The target is an anti-sigma regulatory factor (Ser/Thr protein kinase) from Pseudonocardiaceae.

Target sequence: MTTHQLPRSDDQLRVVALEVADDLGDVATVRAWADRLLADLPDDRRRVAVWVAEELVTNALLHGEPPRQVRLLRRPGWLCVEVDDGCLDTACVRRSGGGGLRAVAAVSVTWGQWQRSTGKTVWAEIVTPV

Starting minibinder sequence: GKPPITAELVRNRWDFMISLVEYRFNKFKETGDVEALKEALFLAKNFLNGVKYGKFGRYISEEELQNYIKILEEYVKELKEVLKEAES

Computed backbone of the complex, before any changes:
């Protein structure tokens, strides 16, 4: 029986997801969705987070395959934006690492990509106020 | 820009990372989704490496650092065992 020795917040990870089933119009849908869900953040933090979500979804639309899903995973102080797509090709992961993701890296604490058996995930971690 | 690195920032970040592992493990436990289990193991391994060998451990006490390592090592061990059972 193992217990965590450090204090952990009673706050639970909050997860919301949006299926990205369309093409060019879905970036605007993602922006509106994220903007609503992150309305409690200070404006500059919200704009960064929404922009990151847009960039990751745009990457999945341009360089990935369906099905696509965007997720916001939150705890006080932290937000992770994850985007899944159905691309199984490792060249797809390499193409996804282009100039847009350099800009995401500049505003993120960390970001990364990893291949799943059913596709790939691109993610970015952003500091938010407590 | 990026915030300055403090002990509190590191603790909050690592607690958040552990919660991402827990979320996926719980998804597997509730639904049987083996992909979630694989994701949990991948994250636990990467986070453990970051805690052990990354630049943030110097901002917190040795005692706290070892506790985070222990938590993540236990998750990696458990997730490996559960994944072997799920794939057998």
């Amino acid at each position: 029986m193992t217990t965590h020795q450090l204090p952990r917040s009673d706050d639970q990870l909050r997860v919301v997801a949006l299926e990205v089933a369309d093409d060019l119009g879905d970036v605007a849908t993602v922006r509106a969705w994220a903007d609503r869900l992150l309305a409690d953040l200070p404006d500059d933090r919200r704009r960064v987070a929404v922009w990151v979500a847009e960039e990751l979804v745009t990457n999945a639309l341009l360089h990935g395959e369906p099905p696509r899903q965007v997720r916001l995973l939150r705890r006080p102080g932290w937000l992770c934006v994850e985007v899944d797509d159905g691309c199984l090709d490792t060249a797809c992961v390499r193409r996804s690492g282009g100039g847009g993701l350099r800009a995401v890296a500049a505003v993120s604490v960390t970001w990364g990509q990893w291949q799943r058996s059913t596709g790939k995930t691109v993610w970015a971690e952003i500091v938010t106020p407590v | 820009g990026k915030p300055p690195i403090t002990a509190e920032l590191v603790r909050n970040r690592w607690d958040f990372m552990i919660s991402l592992v827990e979320y996926r493990f719980n998804k597997f436990k509730e639904t049987g989704d083996v992909e979630a289990l694989k994701e949990a193991l991948f994250l636990a391994k990467n986070f453990l490496n970051g805690v052990k060998y990354g630049k943030f451990g110097r901002y917190i006490s040795e005692e706290e650092l070892q506790n985070y390592i222990k938590i993540l090592e236990e998750y990696v061990k458990e997730l490996k065992e559960v994944l072997k059972e799920a794939e057998s």

All structures and binding outcomes described here come from computation, and none has been measured.

Q: The starting design cannot be placed on the target with confidence, so Asp15, in the binder's first helix, has no contacts to assign. How does binding shift, if at all, on changing aspartate 15 to threonine?

A: It is predicted to shift upward, and this mutant becomes the baseline. Thr15 rests against the target's Arg75. A small, uncharged side chain may suit this spot, though without a reliable starting pose the reason is uncertain.

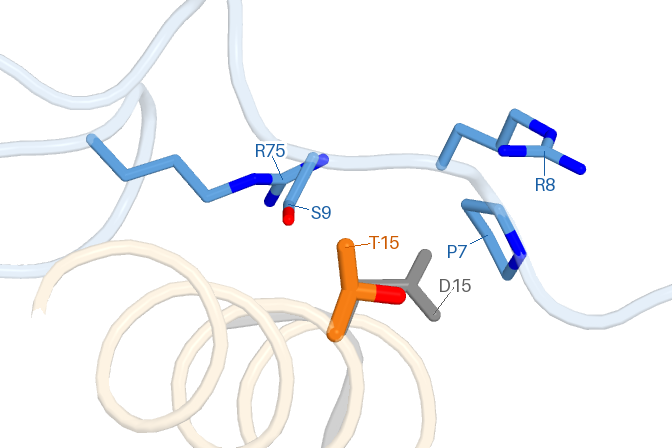
Aspartate 15 to threonine, with the old side chain in gray, the new one in orange, and the target's Pro7, Arg8, Ser9 and Arg75 in blue. These views use one predicted model apiece and draw its polar contacts as dashes; the text follows the consensus of the predictions, so the two can differ.

Q: Pro3, in the binder's opening loop, lies against the target's Val109 and Val127. If proline 3 to arginine were the only difference from the baseline, would binding remain the same?

A: Yes, predicted binding stays about the same, and proline is kept. Arg3 finds no steady partner, while the binder's Met17 gains contact with the target's Glu125. The proline's packing seems either dispensable or offset elsewhere.

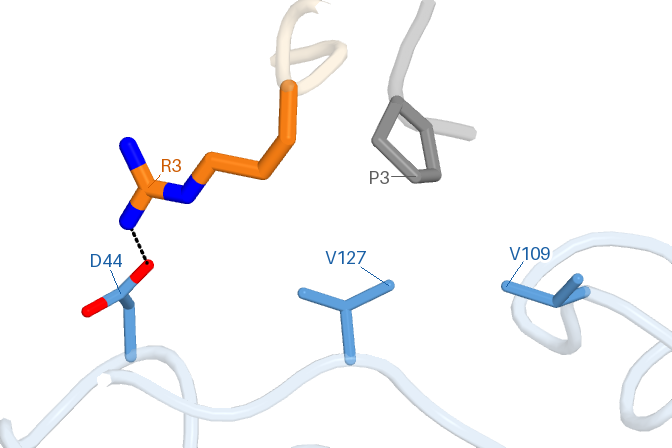
Proline 3 to arginine, with the target's Asp44, Val109 and Val127.

Q: Glu39, in the binder's second helix, leans on the target's Arg116. Is the glutamate 39 to glutamine mutant predicted to bind more strongly?

A: No, it appears comparable, so glutamate stays. Gln39 lies against the target's Trp114 instead. Glutamine is similar in size but neutral, which suggests that the charge contributes little in this baseline.

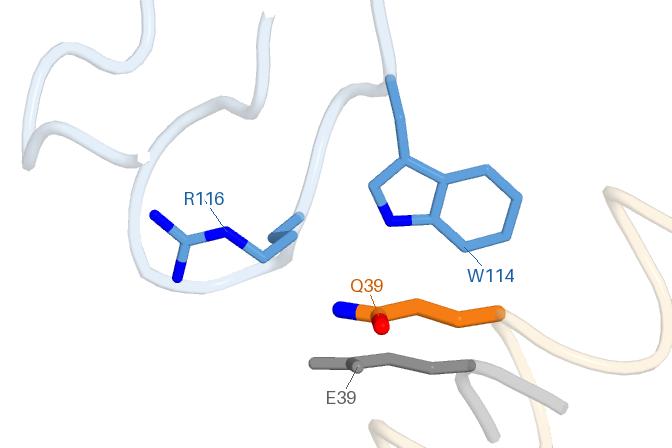
Glutamate 39 to glutamine, with the target's Trp114 and Arg116.

Q: Leu20, in the binder's first helix, packs against the target's Leu13 and Leu73. Does changing leucine 20 to valine weaken or strengthen the association?

A: It greatly strengthens the predicted association, and the substitution joins the baseline. Val20 only grazes the two leucines, but contacts appear elsewhere. The binder's Lys2 hydrogen-bonds to the backbone of the target's Ala105 and touches its Ala106, and the binder's Glu39 meets the target's Trp114. A shorter hydrophobic side chain may let the rest of the binder settle more comfortably.

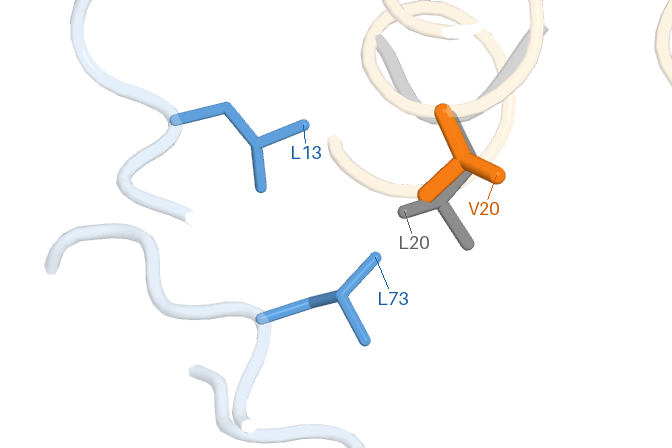
Leucine 20 to valine, with the target's Leu13 and Leu73.

Q: Gly1, at the tip of the binder's opening loop, makes no consistent contact with the target. Which way, if either, does binding move on changing glycine 1 to methionine?

A: Computed binding hardly moves, and the baseline stands. Met1 just brushes the target's Arg45, and so light a touch from a chain end probably adds little.

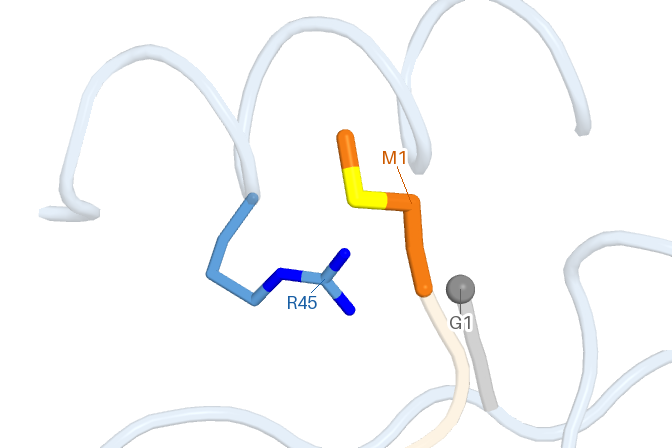
Glycine 1 to methionine, with the target's Arg45.

Q: Asn12, in the binder's first helix, sits against the target's Trp78. With asparagine 12 to tyrosine as the only substitution, would binding stay level?

A: Yes, it is expected to stay roughly level, so asparagine remains. Tyr12 touches the target's Asp11, Arg75 and Trp78, and hydrogen-bonds to Asp11 and the backbone of Pro76. The binder's Thr15 also gains hydrogen bonds to the target's Arg75 and contact with its Arg8. These additions bring no clear benefit, perhaps because exposed polar groups merely trade water for a protein partner.

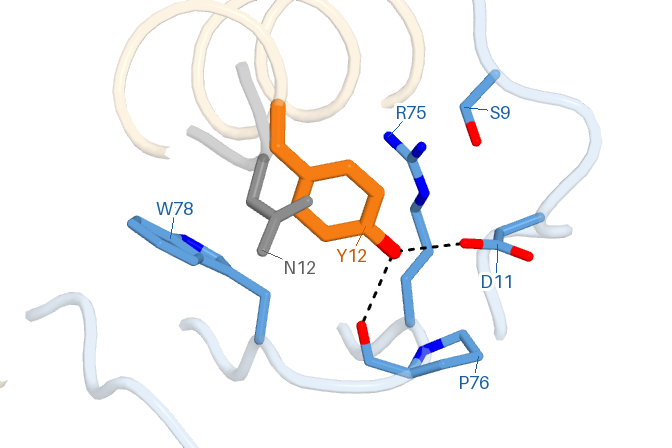
Asparagine 12 to tyrosine, with the target's Asp11, Arg75, Pro76 and Trp78.

Q: Leu43, in the binder's second helix, scarcely reaches the target's Trp114. Is the leucine 43 to tyrosine mutant predicted to bind more strongly?

A: Yes, it appears to bind far more strongly, and it becomes the baseline. Tyr43 packs against the target's Glu82 and Trp114 and hydrogen-bonds to its Glu82 and Arg116. The ring probably fills space that leucine leaves open, while the hydroxyl reaches polar partners.

Nearby contacts rearrange too. The binder's Val20 closes onto the target's Leu13 and Leu73, and the binder's Glu39 leaves the target's Trp114 for a salt bridge with Arg116. The binder's Arg24 loses its salt bridge to the target's Glu82, and the binder's Glu35 its hydrogen bond to the target's Ser117.

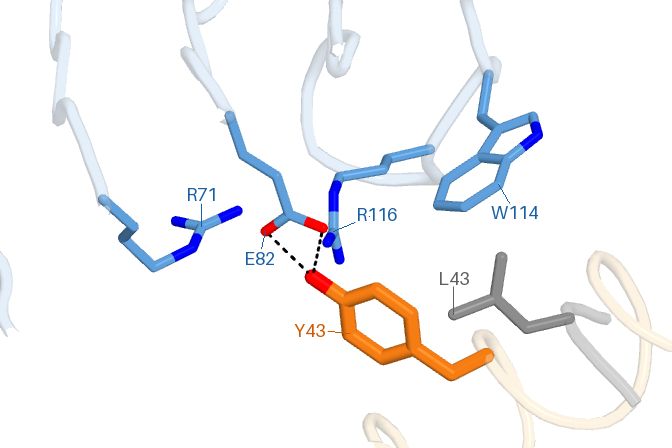
Leucine 43 to tyrosine, with the target's Arg71, Glu82, Trp114 and Arg116.

Q: The binder's Thr15 now only skims the target's Arg75. Does changing threonine 15 to aspartate, the starting residue, weaken or strengthen the association?

A: It weakens the modelled association, so threonine is retained. Asp15 skims the same arginine, and the contacts do not explain the drop. Both comparisons at this position favor threonine, even though a nearby positive charge might seem to invite aspartate.

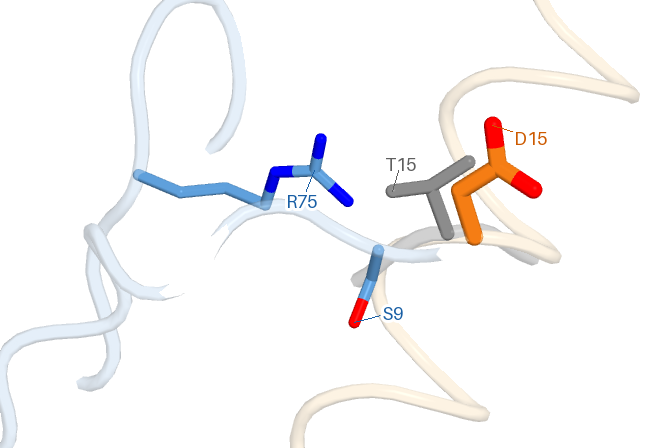
Threonine 15 to aspartate, with the target's Ser9 and Arg75.

Q: Trp14, in the binder's first helix, has no lasting contact with the target. How does binding respond on changing tryptophan 14 to tyrosine?

A: The prediction is essentially unchanged, and tryptophan stays. Tyr14 does not engage the target either, which likely explains why either ring serves.

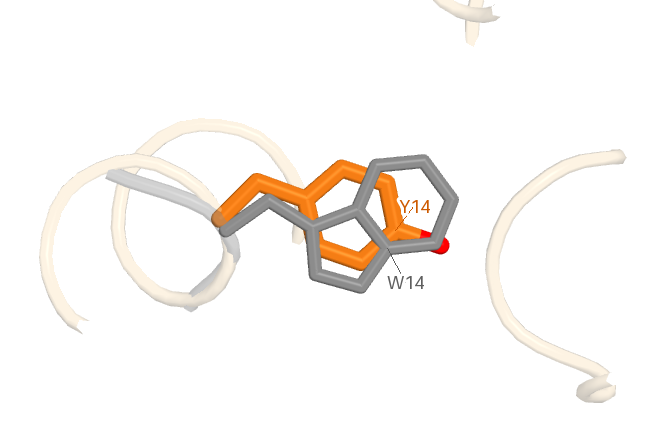
Tryptophan 14 to tyrosine, with no target residue close enough to be drawn.

Q: Ser19, in the binder's first helix, lightly touches the target's Leu13 and Arg75. If serine 19 to isoleucine were the only change, would binding remain the same?

A: No, it is predicted to decrease, and serine is kept. Ile19 presses more fully on both residues, and the binder's Asn12 gains a hydrogen bond to the target's Arg75. The added contacts do not account for the loss, though a bulky nonpolar group may be a poor fit for this partly charged patch.

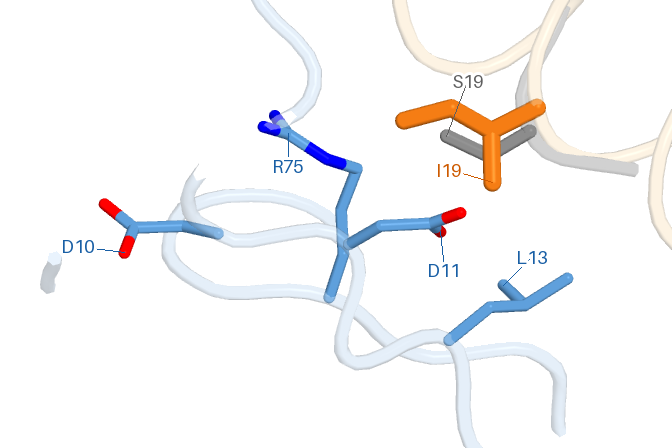
Serine 19 to isoleucine, with the target's Asp10, Asp11, Leu13 and Arg75.

Q: Glu78, in the binder's third helix, has no regular partner on the target. Is the glutamate 78 to serine mutant expected to bind more tightly?

A: No, it looks comparable, and the baseline is unchanged. Ser78 also lacks a partner, so the lost length and charge seem to matter little.

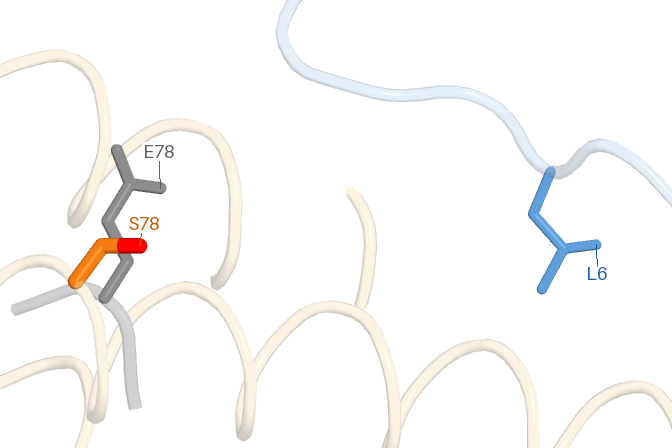
Glutamate 78 to serine, with the target's Leu6.

Q: Tyr23, in the binder's first helix, rests on the target's Leu13 and Val15. Does changing tyrosine 23 to tryptophan loosen or tighten the association?

A: It is predicted to do neither, so tyrosine remains. Trp23 covers the same hydrophobic pair, and its larger ring apparently finds nothing more to use.

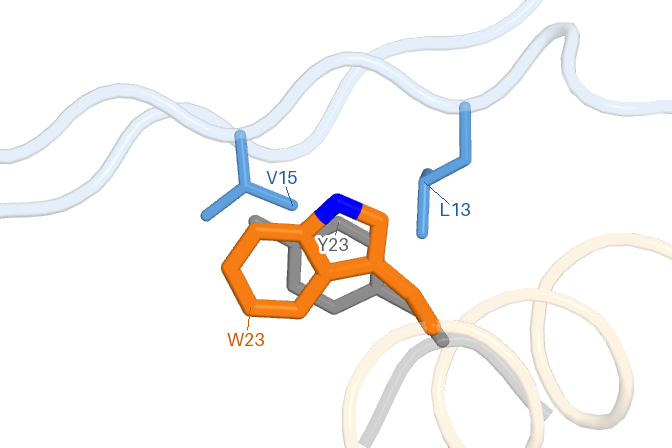
Tyrosine 23 to tryptophan, with the target's Leu13 and Val15.

Q: Asn46, in the binder's second helix, lies against the target's Trp114. How does binding shift, if at all, on changing asparagine 46 to tryptophan?

A: Predicted binding shifts sharply downward, and asparagine stays. Trp46 meets the target's Trp123 instead. The binder's Arg13 loses its packing with the target's Glu125, and the binder's Val20 comes away from the target's Leu13 and Leu73. The binder's Thr15, Arg24 and Glu39 regain earlier contacts with the target's Arg75, Glu82 and Trp114, respectively, without making up the difference. The large ring plausibly pushes the binder out of its seat.

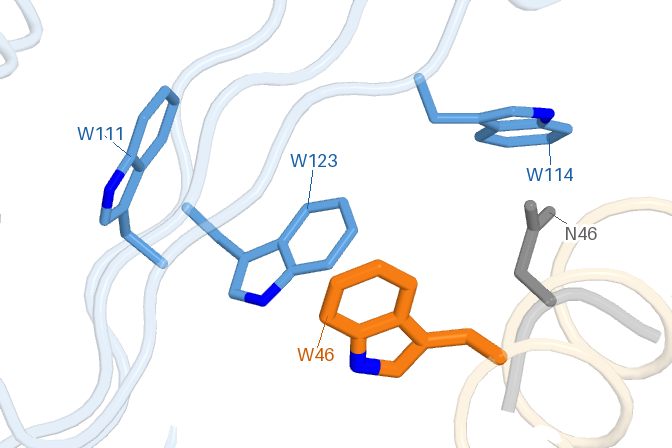
Asparagine 46 to tryptophan, with the target's Trp111, Trp114 and Trp123.

Q: Phe56, in a binder loop, sits on the target's Val109 and Thr110. Would binding hold steady with phenylalanine 56 to histidine as the sole difference?

A: No, it is expected to fall, and phenylalanine is retained. His56 makes only glancing contact with that pair. The binder's Pro3 and Val20 lose their packing with the target's Val109 and Leu13, respectively, although the binder's Arg13 gains a hydrogen bond to the target's Thr110 and the binder's Phe25 reaches the target's Leu6. The smaller, more polar ring probably covers this patch less well.

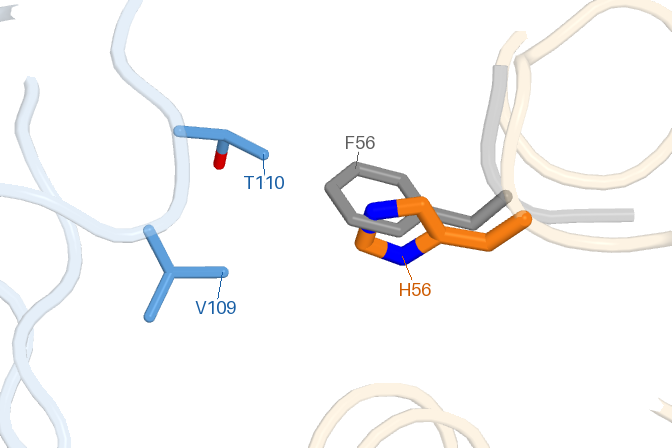
Phenylalanine 56 to histidine, with the target's Val109 and Thr110.

Q: The binder's Tyr23 still lies over the target's Leu13 and Val15. Is the tyrosine 23 to phenylalanine mutant predicted to bind more strongly?

A: No, it appears much the same, and tyrosine stays. Phe23 keeps both contacts. Together with the tryptophan mutant, this suggests that the ring does the packing and the hydroxyl is optional.

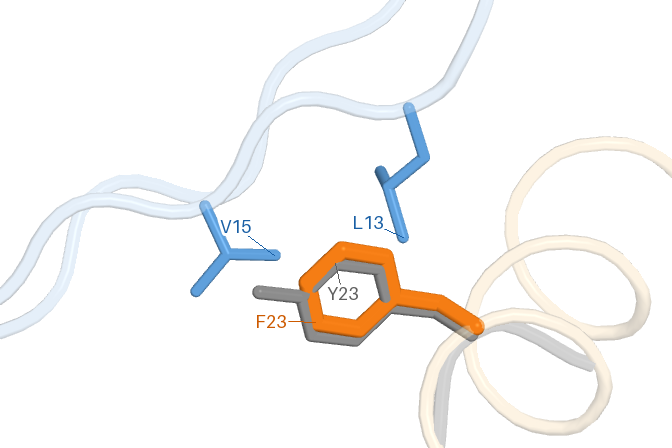
Tyrosine 23 to phenylalanine, with the target's Leu13 and Val15.

Q: Arg24, in the binder's first helix, sits close to another positive charge, the target's Arg71. Does changing arginine 24 to tyrosine weaken or strengthen the association?

A: It strengthens the computed association, and the substitution is carried forward. Tyr24 only brushes the target's Val15 and Arg71, so the gain more likely comes from relieving repulsion than from new packing. The arginine's earlier salt bridge to the target's Glu82 is already absent once the binder has Tyr43, so there may be little to lose.

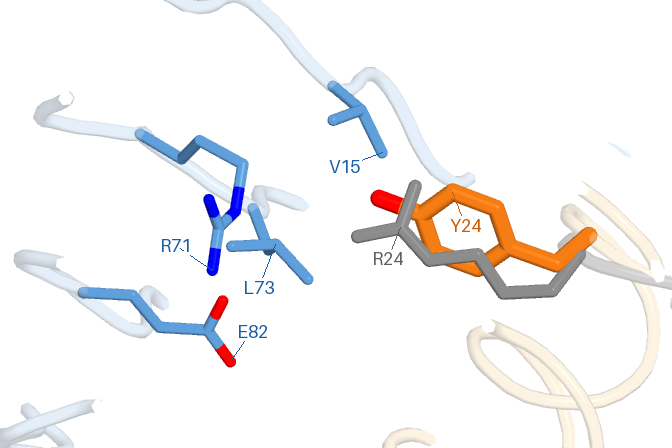
Arginine 24 to tyrosine, with the target's Val15, Arg71, Leu73 and Glu82.

Q: The binder's Glu78 still makes no steady contact with the target. What happens to binding on changing glutamate 78 to methionine?

A: It shows no clear predicted shift, and glutamate is kept. Met78 grazes the target's Leu6. The binder's Tyr75 gains contact with the target's Pro7, while the binder's Ile71 leaves the target's Leu6. As with serine, the position seems too peripheral to matter much.

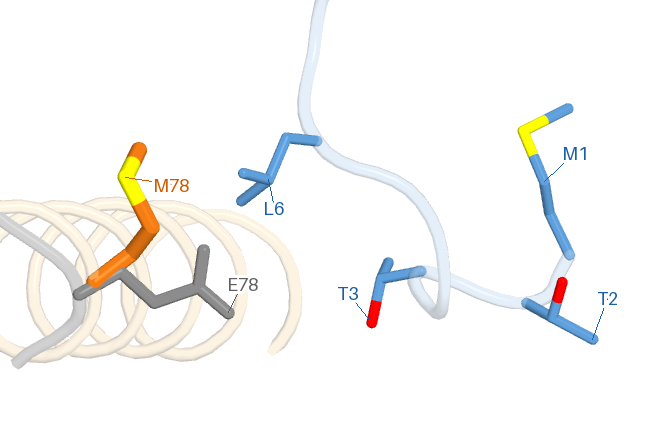
Glutamate 78 to methionine, with the target's Met1, Thr2, Thr3 and Leu6.

The best design overall combines aspartate 15 to threonine, leucine 20 to valine, leucine 43 to tyrosine and arginine 24 to tyrosine. It is predicted to bind far better than the start, and its interface is modelled with confidence.

Final sequence: GKPPITAELVRNRWTFMISVVEYYFNKFKETGDVEALKEALFYAKNFLNGVKYGKFGRYISEEELQNYIKILEEYVKELKEVLKEAES

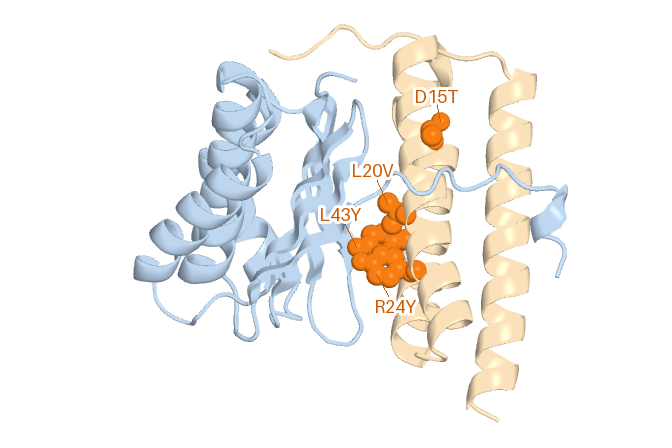
The whole final complex, with the target in pale blue, the binder in pale orange, and the side chains that differ from the start as orange spheres.

Q: What does this target want from a binder?

A: The predictions favor well-fitted hydrophobic cover for the target's strands, supported by a few polar links. In the binder's first helix, Phe16 spans the target's Leu13, Leu73, Arg75, Trp78 and Cys80, and the binder's Arg13 forms a salt bridge with the target's Glu125. The binder's Phe42, Tyr43, Asn46 and Phe47 gather around the target's Trp114, while the binder's Ile71 and Tyr75 cover the target's Leu6. Of these binder positions, only 43 and 46 are tested by substitution, so the other roles rest on the modelled structure.

On the binder, the strongest predicted preferences are for a compact valine at 20 and for tyrosine at 43, which both packs and hydrogen-bonds. The predictions also favor threonine at 15, a neutral tyrosine at 24, modest side chains at 19 and 46, and a nonpolar ring at 56. Tyrosine, phenylalanine and tryptophan serve about equally at 23, and the substitutions tried at 1, 3, 12, 14, 39 and 78 make little difference.

They argue against aspartate at 15, isoleucine at 19, histidine at 56, an unpaired positive charge beside the target's Arg71 and, especially, the bulk of tryptophan at 46. On this surface, fit and compatible charge appear to count for more than added contacts.